Interface edits in an antibody Fv designed against a Halococcus phage repressor

The target was a phage repressor protein from Halococcus, possibly a single domain of it. The site comprised a helix near the N terminus, the loop following it, and a later strand and helix. Everything said here about structures, outcomes and binding came from computational prediction, not measurement.

Target sequence: MDYPILQFLADLDGYWIKPASMCLNLPYGRQAVASHCATLAEHGLVERHTDVAAYRIVEKGRAYLQNELSVEDLRETSDENDKDEDEDGDESG

Starting design: VH: QVQLQETGGGLVQPGASMKLSCKASGFTFSYYGMYWVRQRPGQGLEWVAWIGSSNGRTDYNDKVKGRATITRDTSSNTAYLQMSSLTSEDTAVYYCARLTGEEHYWGQGTTVTVSS VL: DIVLTQTPLTLPVSPGQRATISCRASQSLYEDIIGPLQWYQQKPGQPPKLLVYWVSNLASGVPARFSGSGSGTDFTLTIHPVEPEDFATYFCQQRQLYRLTFGGGTKLEIK

This is the structural model for those sequences.
């Protein structure tokens, strides 16, 4: 779910992509994509445009995709990440 | 510094196949997709193919679909374009490119000439 | 399939003047992707060089005399004042998902 969204944004990197465009290539509804993009932005894996609901991947998101083999095996990494943070910080920091 | 270098051009016969290479350096290759774009003599730019960064997804210009294959090898930081059934309309300079939002990088190009 | 039509094909100008190059899309570009239109400069024997991304943002190292604007189907690249190094061919470019389309080009020539 979040992994396919991140892969799509990585493939269209540098363009601000609205959830409507993502839905052309993902098996999800526009509202679900928008909700997951907002969550990915809260985790610092994508950034949201200041004026409109559009998103692009950032370096942390690319690194997450590259190092996600063990988390992908678990399938539920988003639950654990979500527990975090809010993040930042760690994102808190 | 980001650098892309194409090789594999040259003179080929009509009906033959070719394989072009694009060696990348100066960035994390696996993070980014790659494009092939060509320019016929005295003409504008024409997109040929794209390969994505994470799951091997590809897309092709309809003019080459069915006879073109884009691949990449992240262990050698190299992207490839194979094309078959070449005609004189495939004579062009072929560029590879990383077209990432605000940062676009192009190679110097490799020339393919399909003589009749 | 989106077609980008550039006008004029050839634009003679003198250094110091303003050059205005138009790119018209066959349908609106803004619907699902924000700022899909780019401008490139190309000199003979060289690959294209990005000048403007997302309609109006200058690429790194591009002088402030270049500017892009537009929306919907009509987009413009302006060079003011034109400098000797600006004589080149200019292409607009859009992206429809992974697929790229380029305008036919505008050659900026010394008058």
């Amino acid at each position: 779910m979040d992994y396919p969204i991140l892969q799509f944004l990585a493939d269209l990197d540098g363009y601000w992509i609205k959830p409507a465009s993502m839905c052309l290539n993902l098996p999800y509804g526009r509202q679900a994509v928008a909700s997951h993009c907002a969550t990915l932005a809260e985790h610092g894996l994508v950034e949201r445009h200041t004026d409109v609901a559009a998103y692009r991947i950032v370096e942390k998101g690319r690194a997450y995709l590259q190092n996600e083999l063990s988390v992908e095996d678990l399938r539920e990494t988003s639950d654990e990440n979500d527990k975090d943070e809010d993040e930042d910080g760690d994102e808190s920091g | 510094q980001v650098q892309l270098q194409e090789t594999g051009g040259g003179l080929v016969q009509p009906g033959a196949s070719m394989k072009l290479s694009c060696k990348a350096s100066g960035f994390t290759f696996s993070y980014y997709g790659m494009y092939w774009v060509r320019q016929r003599p005295g003409q504008g730019l024409e997109w040929v193919a794209w390969i994505g960064s994470s799951n091997g997804r590809t897309d092709y210009n309809d003019k080459v679909k069915g006879r073109a294959t884009i691949t990449r090898d992240t262990s050698s930081n190299t992207a490839y374009l194979q094309m078959s059934s070449l005609t004189s309309e495939d004579t062009a300079v072929y560029y590879c490119a990383r077209l990432t939002g605000e940062e676009h990088y192009w190679g110097q190009g490799t020339t393919v000439t399909v003589s009749s | 399939d989106i077609v980008l039509t550039q006008t004029p094909l050839t634009l003679p100008v003198s250094p110091g003047q303003r050059a205005t190059i138009s790119c018209r899309a066959s349908q609106s570009l803004y619907e699902d992707i924000i700022g899909p239109l780019q401008w490139y400069q190309q000199k003979p024997g060289q690959p294209p060089k990005l000048l403007v991304y997302w309609v109006s943002n200058l690429a790194s190292g591009v002088p402030a005399r270049f500017s892009g604007s537009g929306s919907g189907t009509d987009f413009t690249l302006t060079i003011h004042p034109v400098e000797p190094e600006d004589f080149a061919t200019y292409f607009c470019q859009q992206r429809q998902l992974y697929r790229l389309t380029f305008g036919g080009g505008t050659k900026l020539e010394i008058k």

Binder residues are marked HC (heavy chain) or LC (light chain) and numbered sequentially along each chain; unmarked residues are the target's. Initially, the HC met Asp11, Asp13, Arg56 and the helix bearing Glu59 and Gln66, while the LC lay mainly along Asp11 to Ser21. Each mutant was made from, and compared with, the incumbent, the best design up to that point.

The first mutant combined HC H104L with LC I34W. HC His104 had no stable target contact, whereas LC Ile34 packed against Trp16 and Val52 and shared a backbone hydrogen bond with Trp16. It scored far below the starting design, and no reliable complex emerged. An indole may have been too bulky where the two backbones paired, although the HC edit could also have contributed.

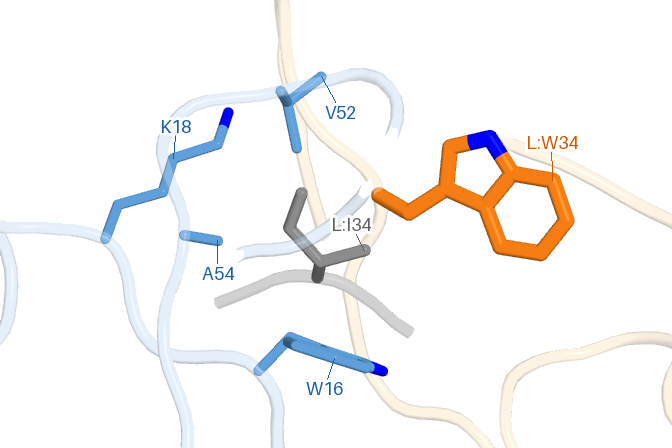
LC I34W overlaid on the earlier pose near Trp16 and Val52, with the old side chain gray, the new one orange and target residues blue. In every panel, a dashed line is a polar contact in that particular model; some don't hold up in repeat predictions, and the text doesn't count them.

HC Y31N/S53G replaced a tyrosine lying against Glu59, Arg62, Ala63 and Gln66, and a serine that grazed Ala10 and Asp11. This mutant scored far below the incumbent and could not be placed with confidence. Asparagine was probably too small to cover the helix as the ring had.

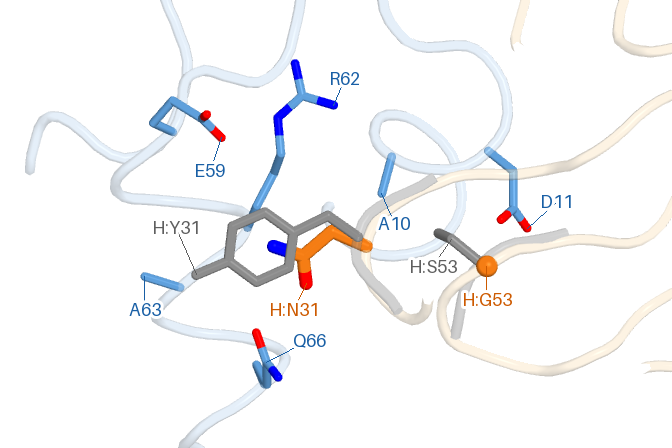
HC Y31N/S53G overlaid on the earlier pose, with Ala10, Asp11, Glu59, Arg62 and Gln66.

HC G33S/S53Y changed a glycine without a lasting contact and the same serine beside Ala10 and Asp11. The mutant scored above the incumbent, and both edits were carried forward. HC Ser33 hydrogen-bonded to Asp13, while HC Tyr53 packed against Gln7, Ala10, Asp11 and Leu65 and hydrogen-bonded to Gln7 and Asp11. Supplying a hydroxyl for a carboxylate and laying a ring across two helices could each have helped.

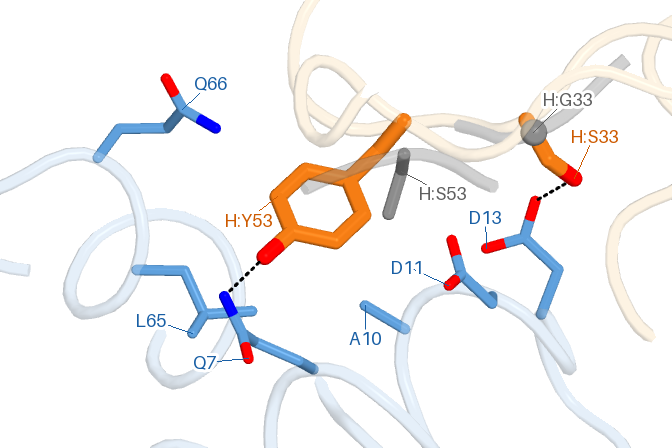
HC G33S/S53Y with Gln7, Ala10, Asp11, Asp13 and Leu65.

HC N55D and LC Q93D altered an asparagine with no steady partner and a glutamine that brushed Tyr15. The result scored far below the new incumbent. Neither aspartate engaged the target, so the contacts offered little explanation; repulsion from this acidic protein was one possibility.

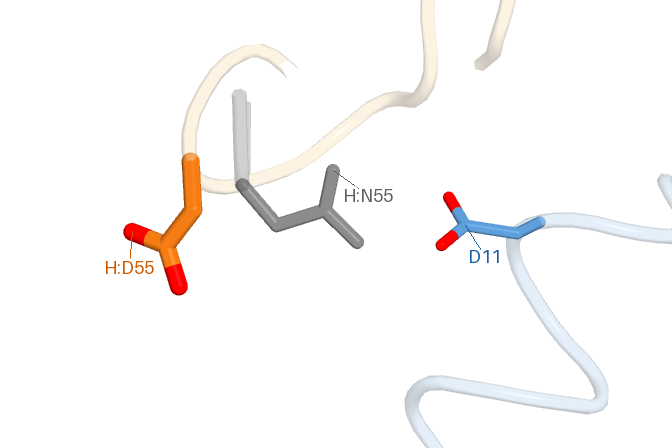
HC N55D shown with Asp11.

In HC Y32N/R57D, the outgoing tyrosine had hydrogen-bonded to Glu59 and rested on Arg62, and the arginine had formed a salt bridge with Asp11. The mutant scored far below the incumbent, with no dependable pose. Placing an acid opposite Asp11 probably turned attraction into repulsion, and losing the ring may have compounded this.

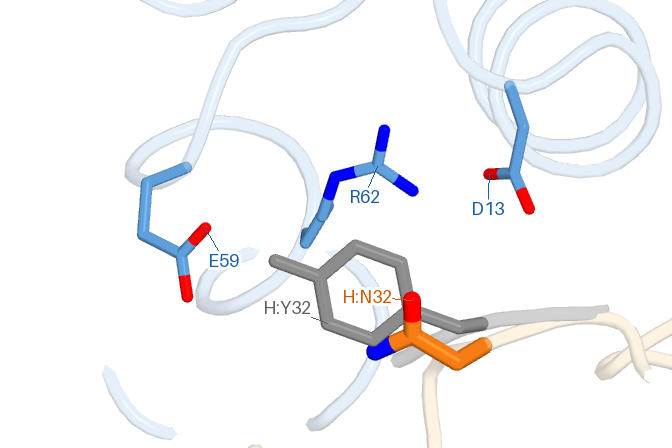
HC Y32N overlaid on the earlier pose, with Asp13, Glu59 and Arg62.

HC Y31F/Y32E changed adjacent tyrosines. The first covered the later helix and now hydrogen-bonded to Arg62 and Glu68; the second contacted Glu59 and Arg62. The pair scored far below the incumbent and left the placement uncertain. Phenylalanine lacked a hydroxyl for Glu68, and glutamate may have repelled Glu59, but the two effects could not be separated.

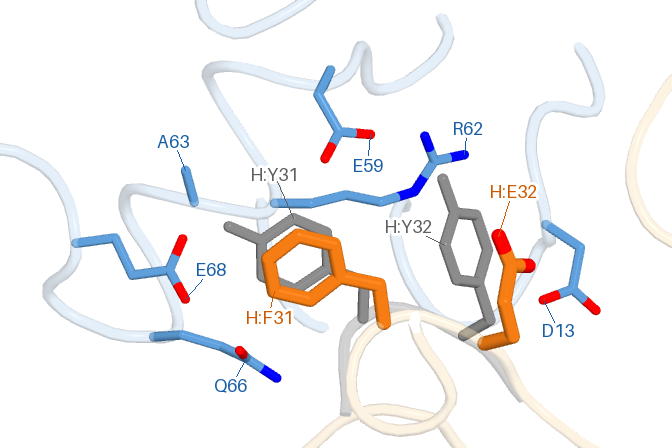
HC Y31F/Y32E with Glu59, Arg62, Gln66 and Glu68.

HC T100S/G101A edited a threonine packed against Asp13 and a glycine whose backbone bonded to that of Asp13. It scored above the incumbent and replaced it. HC Ala101 kept the backbone bond and added packing against Gly14 and Tyr15, HC Ser100 only skimmed Asp13 and Tyr15, and LC Arg95 gained packing against Asp13. In effect a methyl group had moved one residue along, plausibly filling a small gap while making room around Asp13.

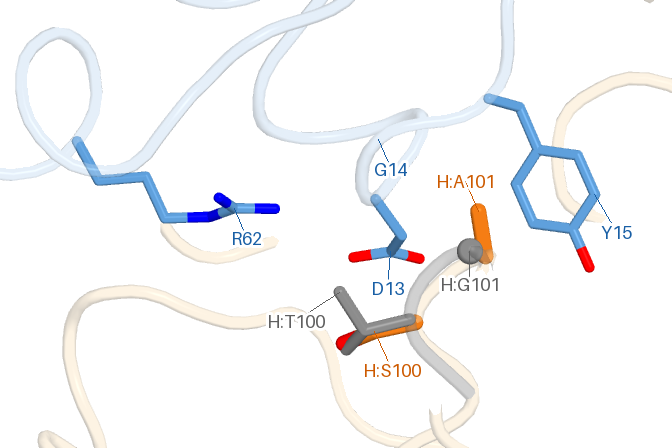
HC T100S/G101A with Asp13, Gly14, Tyr15 and Arg62.

HC Y31K with LC L97Q replaced the tyrosine spanning the later helix and Glu68, and a leucine now lying against Phe8 and Asn25. The mutant scored far below the incumbent, even though HC Lys31 formed salt bridges with Glu59 and Glu68 and LC Gln97 hydrogen-bonded to Asn25. HC Ser33 and HC Tyr53 both lost contacts. The new polar pairings apparently could not make up for aromatic and hydrophobic packing.

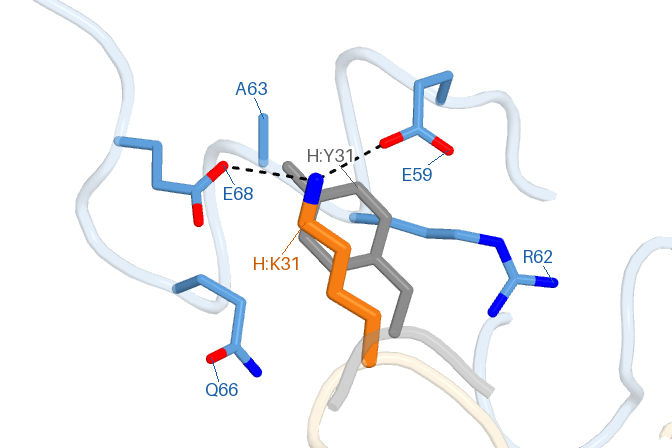
HC Y31K with Glu59, Arg62, Gln66 and Glu68.

LC D32M/G35Y changed an aspartate in light contact with Trp16, Ile17 and Ser21, and a glycine that just reached Tyr15. It scored about level with the incumbent, which was retained. LC Met32 made only glancing contacts, and LC Tyr35 packed against His49. This edge of the interface seemed to accept larger side chains without rewarding them.

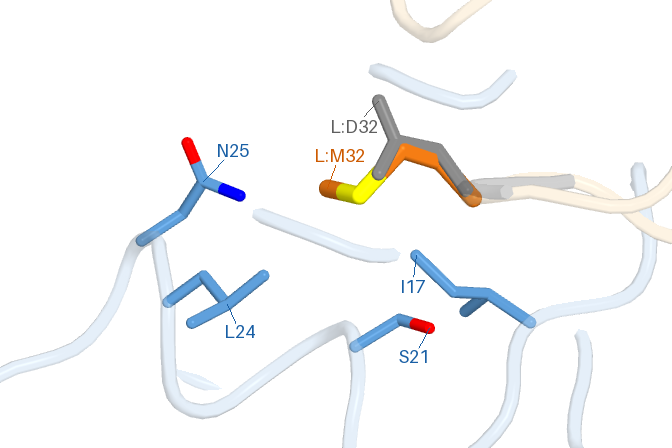
LC D32M with Ile17, Ser21, Leu24 and Asn25.

LC D32S/R95V altered that same aspartate and an arginine that salt-bridged Asp13, hydrogen-bonded to the Asp11 backbone and packed along Leu12, Asp13 and Tyr15. This mutant scored far below the incumbent. LC Ser32 grazed Ser21, LC Val95 reached only Tyr15, and HC Ser33 lost its bonds to Asp13. The likelier cause was the loss of a long, positive side chain at the acidic loop.

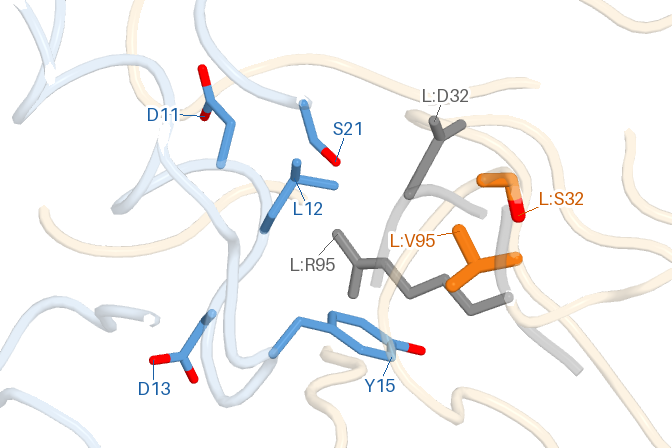
LC D32S/R95V with Asp11, Leu12, Asp13, Tyr15 and Ser21.

HC S30Y and LC Y98W replaced a serine hydrogen-bonded to Gln66 and a tyrosine resting on Asp11 and Leu12. The mutant scored roughly even with the incumbent and was not kept. HC Tyr30 packed against Gln66 and bonded to Glu68, and LC Trp98 met Phe8 and Asp11. Contacts lost by HC Ser33 and HC Tyr53 may have offset these gains.

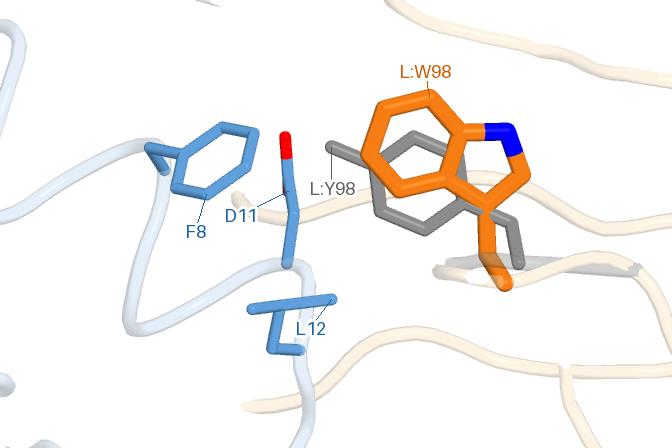
LC Y98W with Phe8, Asp11 and Leu12.

HC G52Y/A101S changed a glycine at the edge of Asp11 and the alanine fitted against Asp13, Gly14 and Tyr15. It scored far below the incumbent and yielded no trustworthy complex. There may have been no room for a ring in place of the glycine, and a hydroxyl may have suited the alanine's niche poorly.

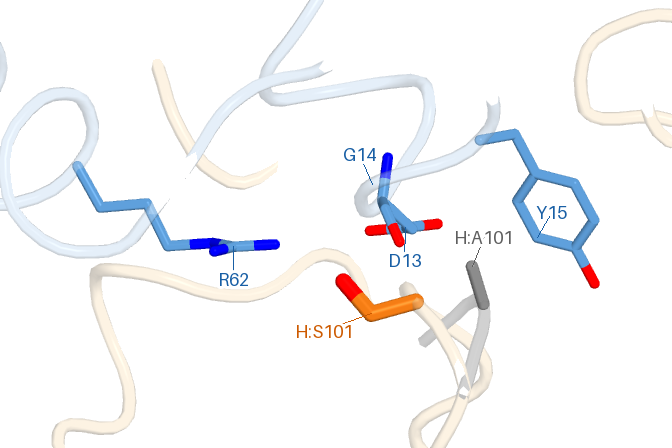
HC A101S overlaid on the earlier pose, with Asp13, Gly14 and Tyr15.

HC Y31G/Y35K exchanged the tyrosine on the later helix and another that lightly touched Asp13. Together the edits scored far below the incumbent. HC Gly31 made only a backbone hydrogen bond with Arg62. HC Lys35 salt-bridged Asp13, but HC Ser33 and LC Arg95 each lost a hydrogen bond. The added charge apparently did not compensate for uncovering the helix, and may have disturbed its neighbours.

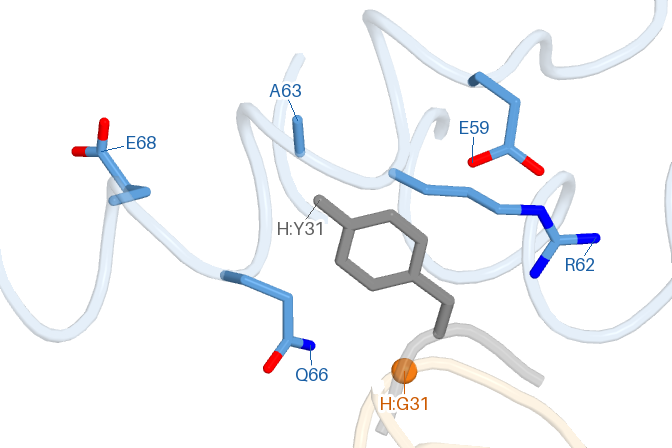
HC Y31G with Glu59, Arg62, Ala63, Gln66 and Glu68.

HC S30Q/Y32H replaced the serine bonded to Gln66 and the tyrosine engaging Glu59 and Arg62. The mutant scored far below the incumbent. HC Gln30 found no stable partner, HC His32 merely brushed Arg62, and the unedited HC Tyr31 lost its packing against Glu59, Arg62 and Ala63. This suggested that the three residues held the helix as a unit.

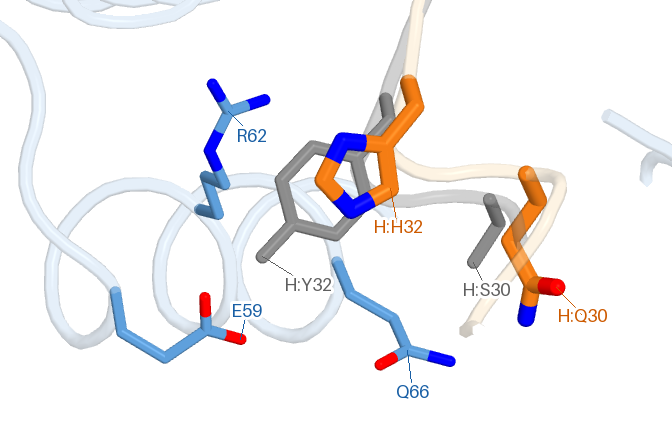
HC S30Q/Y32H with Glu59, Arg62 and Gln66.

LC L97G/Y98E changed the leucine against Phe8 and Asn25 and the tyrosine against Asp11 and Leu12. It scored far below the incumbent. LC Gly97 scarcely reached Leu12, and LC Glu98 made no lasting contact. Exposing the hydrophobic patch and bringing an acid near Asp11 were both plausible penalties.

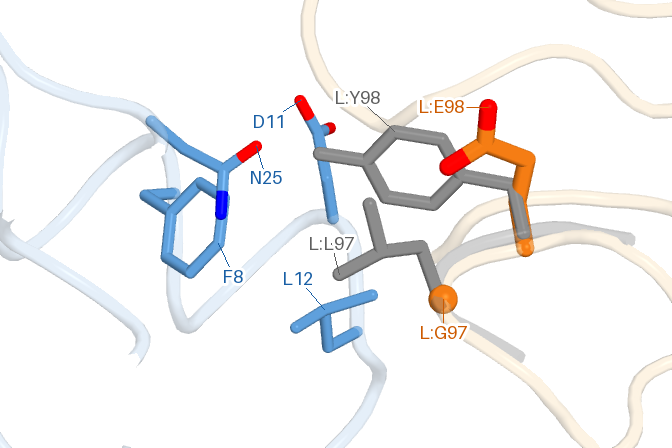
LC L97G/Y98E with Phe8, Asp11, Leu12 and Asn25.

HC Y31R with LC L97G revisited the tyrosine on the later helix and the leucine at Phe8 and Asn25. This mutant scored far below the incumbent and docked differently, with HC Arg31 grazing Gln66 and LC Gly97 beside Leu69, Ser70 and Val71. Changing packing residues on both chains probably left too little to fix the original orientation.

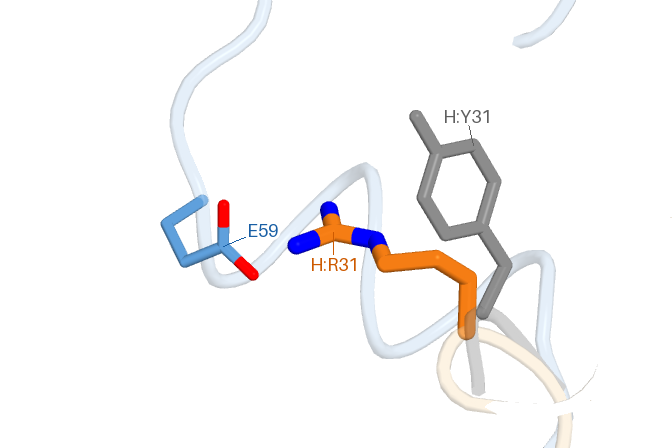
HC Y31R with Glu59, the earlier binder overlaid on the new pose.

HC W50N/S100T replaced a tryptophan packed against Asp11 and restored threonine where serine skimmed Asp13 and Tyr15. The mutant scored below the incumbent. HC Asn50 lost touch with the target, and HC Thr100 made only faint contacts. HC Tyr35 gained a hydrogen bond to Asp13, while HC Ser33 and LC Arg95 each lost one. Either edit could have unsettled the arrangement around Asp11 and Asp13.

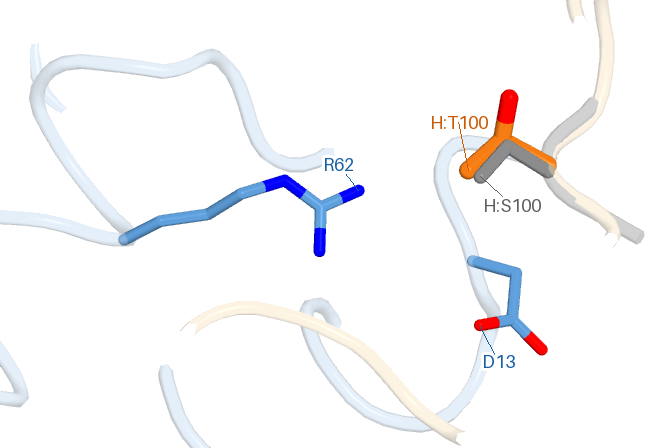
HC S100T with Asp13 and Arg62.

HC S30T/E102I altered the serine bonded to Gln66 and a glutamate salt-bridged to Arg56. It scored far below the incumbent. HC Thr30 kept only the backbone hydrogen bond, HC Ile102 had no steady partner, and HC Tyr31 no longer packed against Glu68. The missing salt bridge was a likely cause, though it was not tested alone.

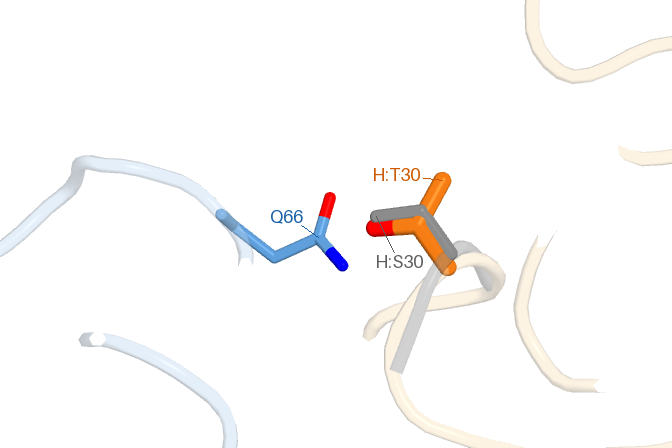
HC S30T with Gln66.

The best design overall carried HC G33S/S53Y/T100S/G101A and an unchanged LC. It scored far above the starting design, and its interface was predicted with moderate confidence.

Final design: VH: QVQLQETGGGLVQPGASMKLSCKASGFTFSYYSMYWVRQRPGQGLEWVAWIGYSNGRTDYNDKVKGRATITRDTSSNTAYLQMSSLTSEDTAVYYCARLSAEEHYWGQGTTVTVSS VL: DIVLTQTPLTLPVSPGQRATISCRASQSLYEDIIGPLQWYQQKPGQPPKLLVYWVSNLASGVPARFSGSGSGTDFTLTIHPVEPEDFATYFCQQRQLYRLTFGGGTKLEIK

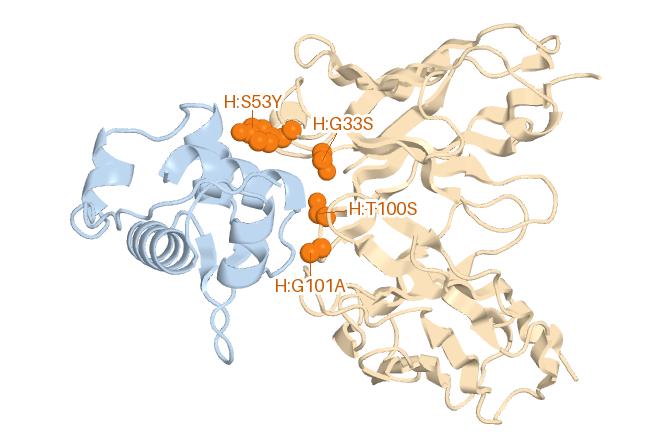
The final complex, with the target pale blue, the binder pale orange and side chains that differ from the start as orange spheres.

Because edits came in pairs, preferences at single positions remained inferences. Around Asp11 and Asp13, the predictions favored hydrogen-bond donors and well-placed positive charges: HC Ser33, HC Tyr53, HC Arg57 and LC Arg95, with HC Trp50 packed alongside. They favored small residues, HC Ser100 and HC Ala101, against the loop from Asp13 to Tyr15, and HC Ser30, HC Tyr31 and HC Tyr32 along the later helix. The preferred interface also kept an acid, HC Glu102, opposite Arg56, and hydrophobic or aromatic side chains at LC positions 34, 97 and 98, against Trp16, Phe8 and Leu12. The predictions argued against adding acids near the target's carboxylates, trading ring packing for salt bridges, stripping hydrophobic contacts, and putting large rings at HC position 52 or LC position 34.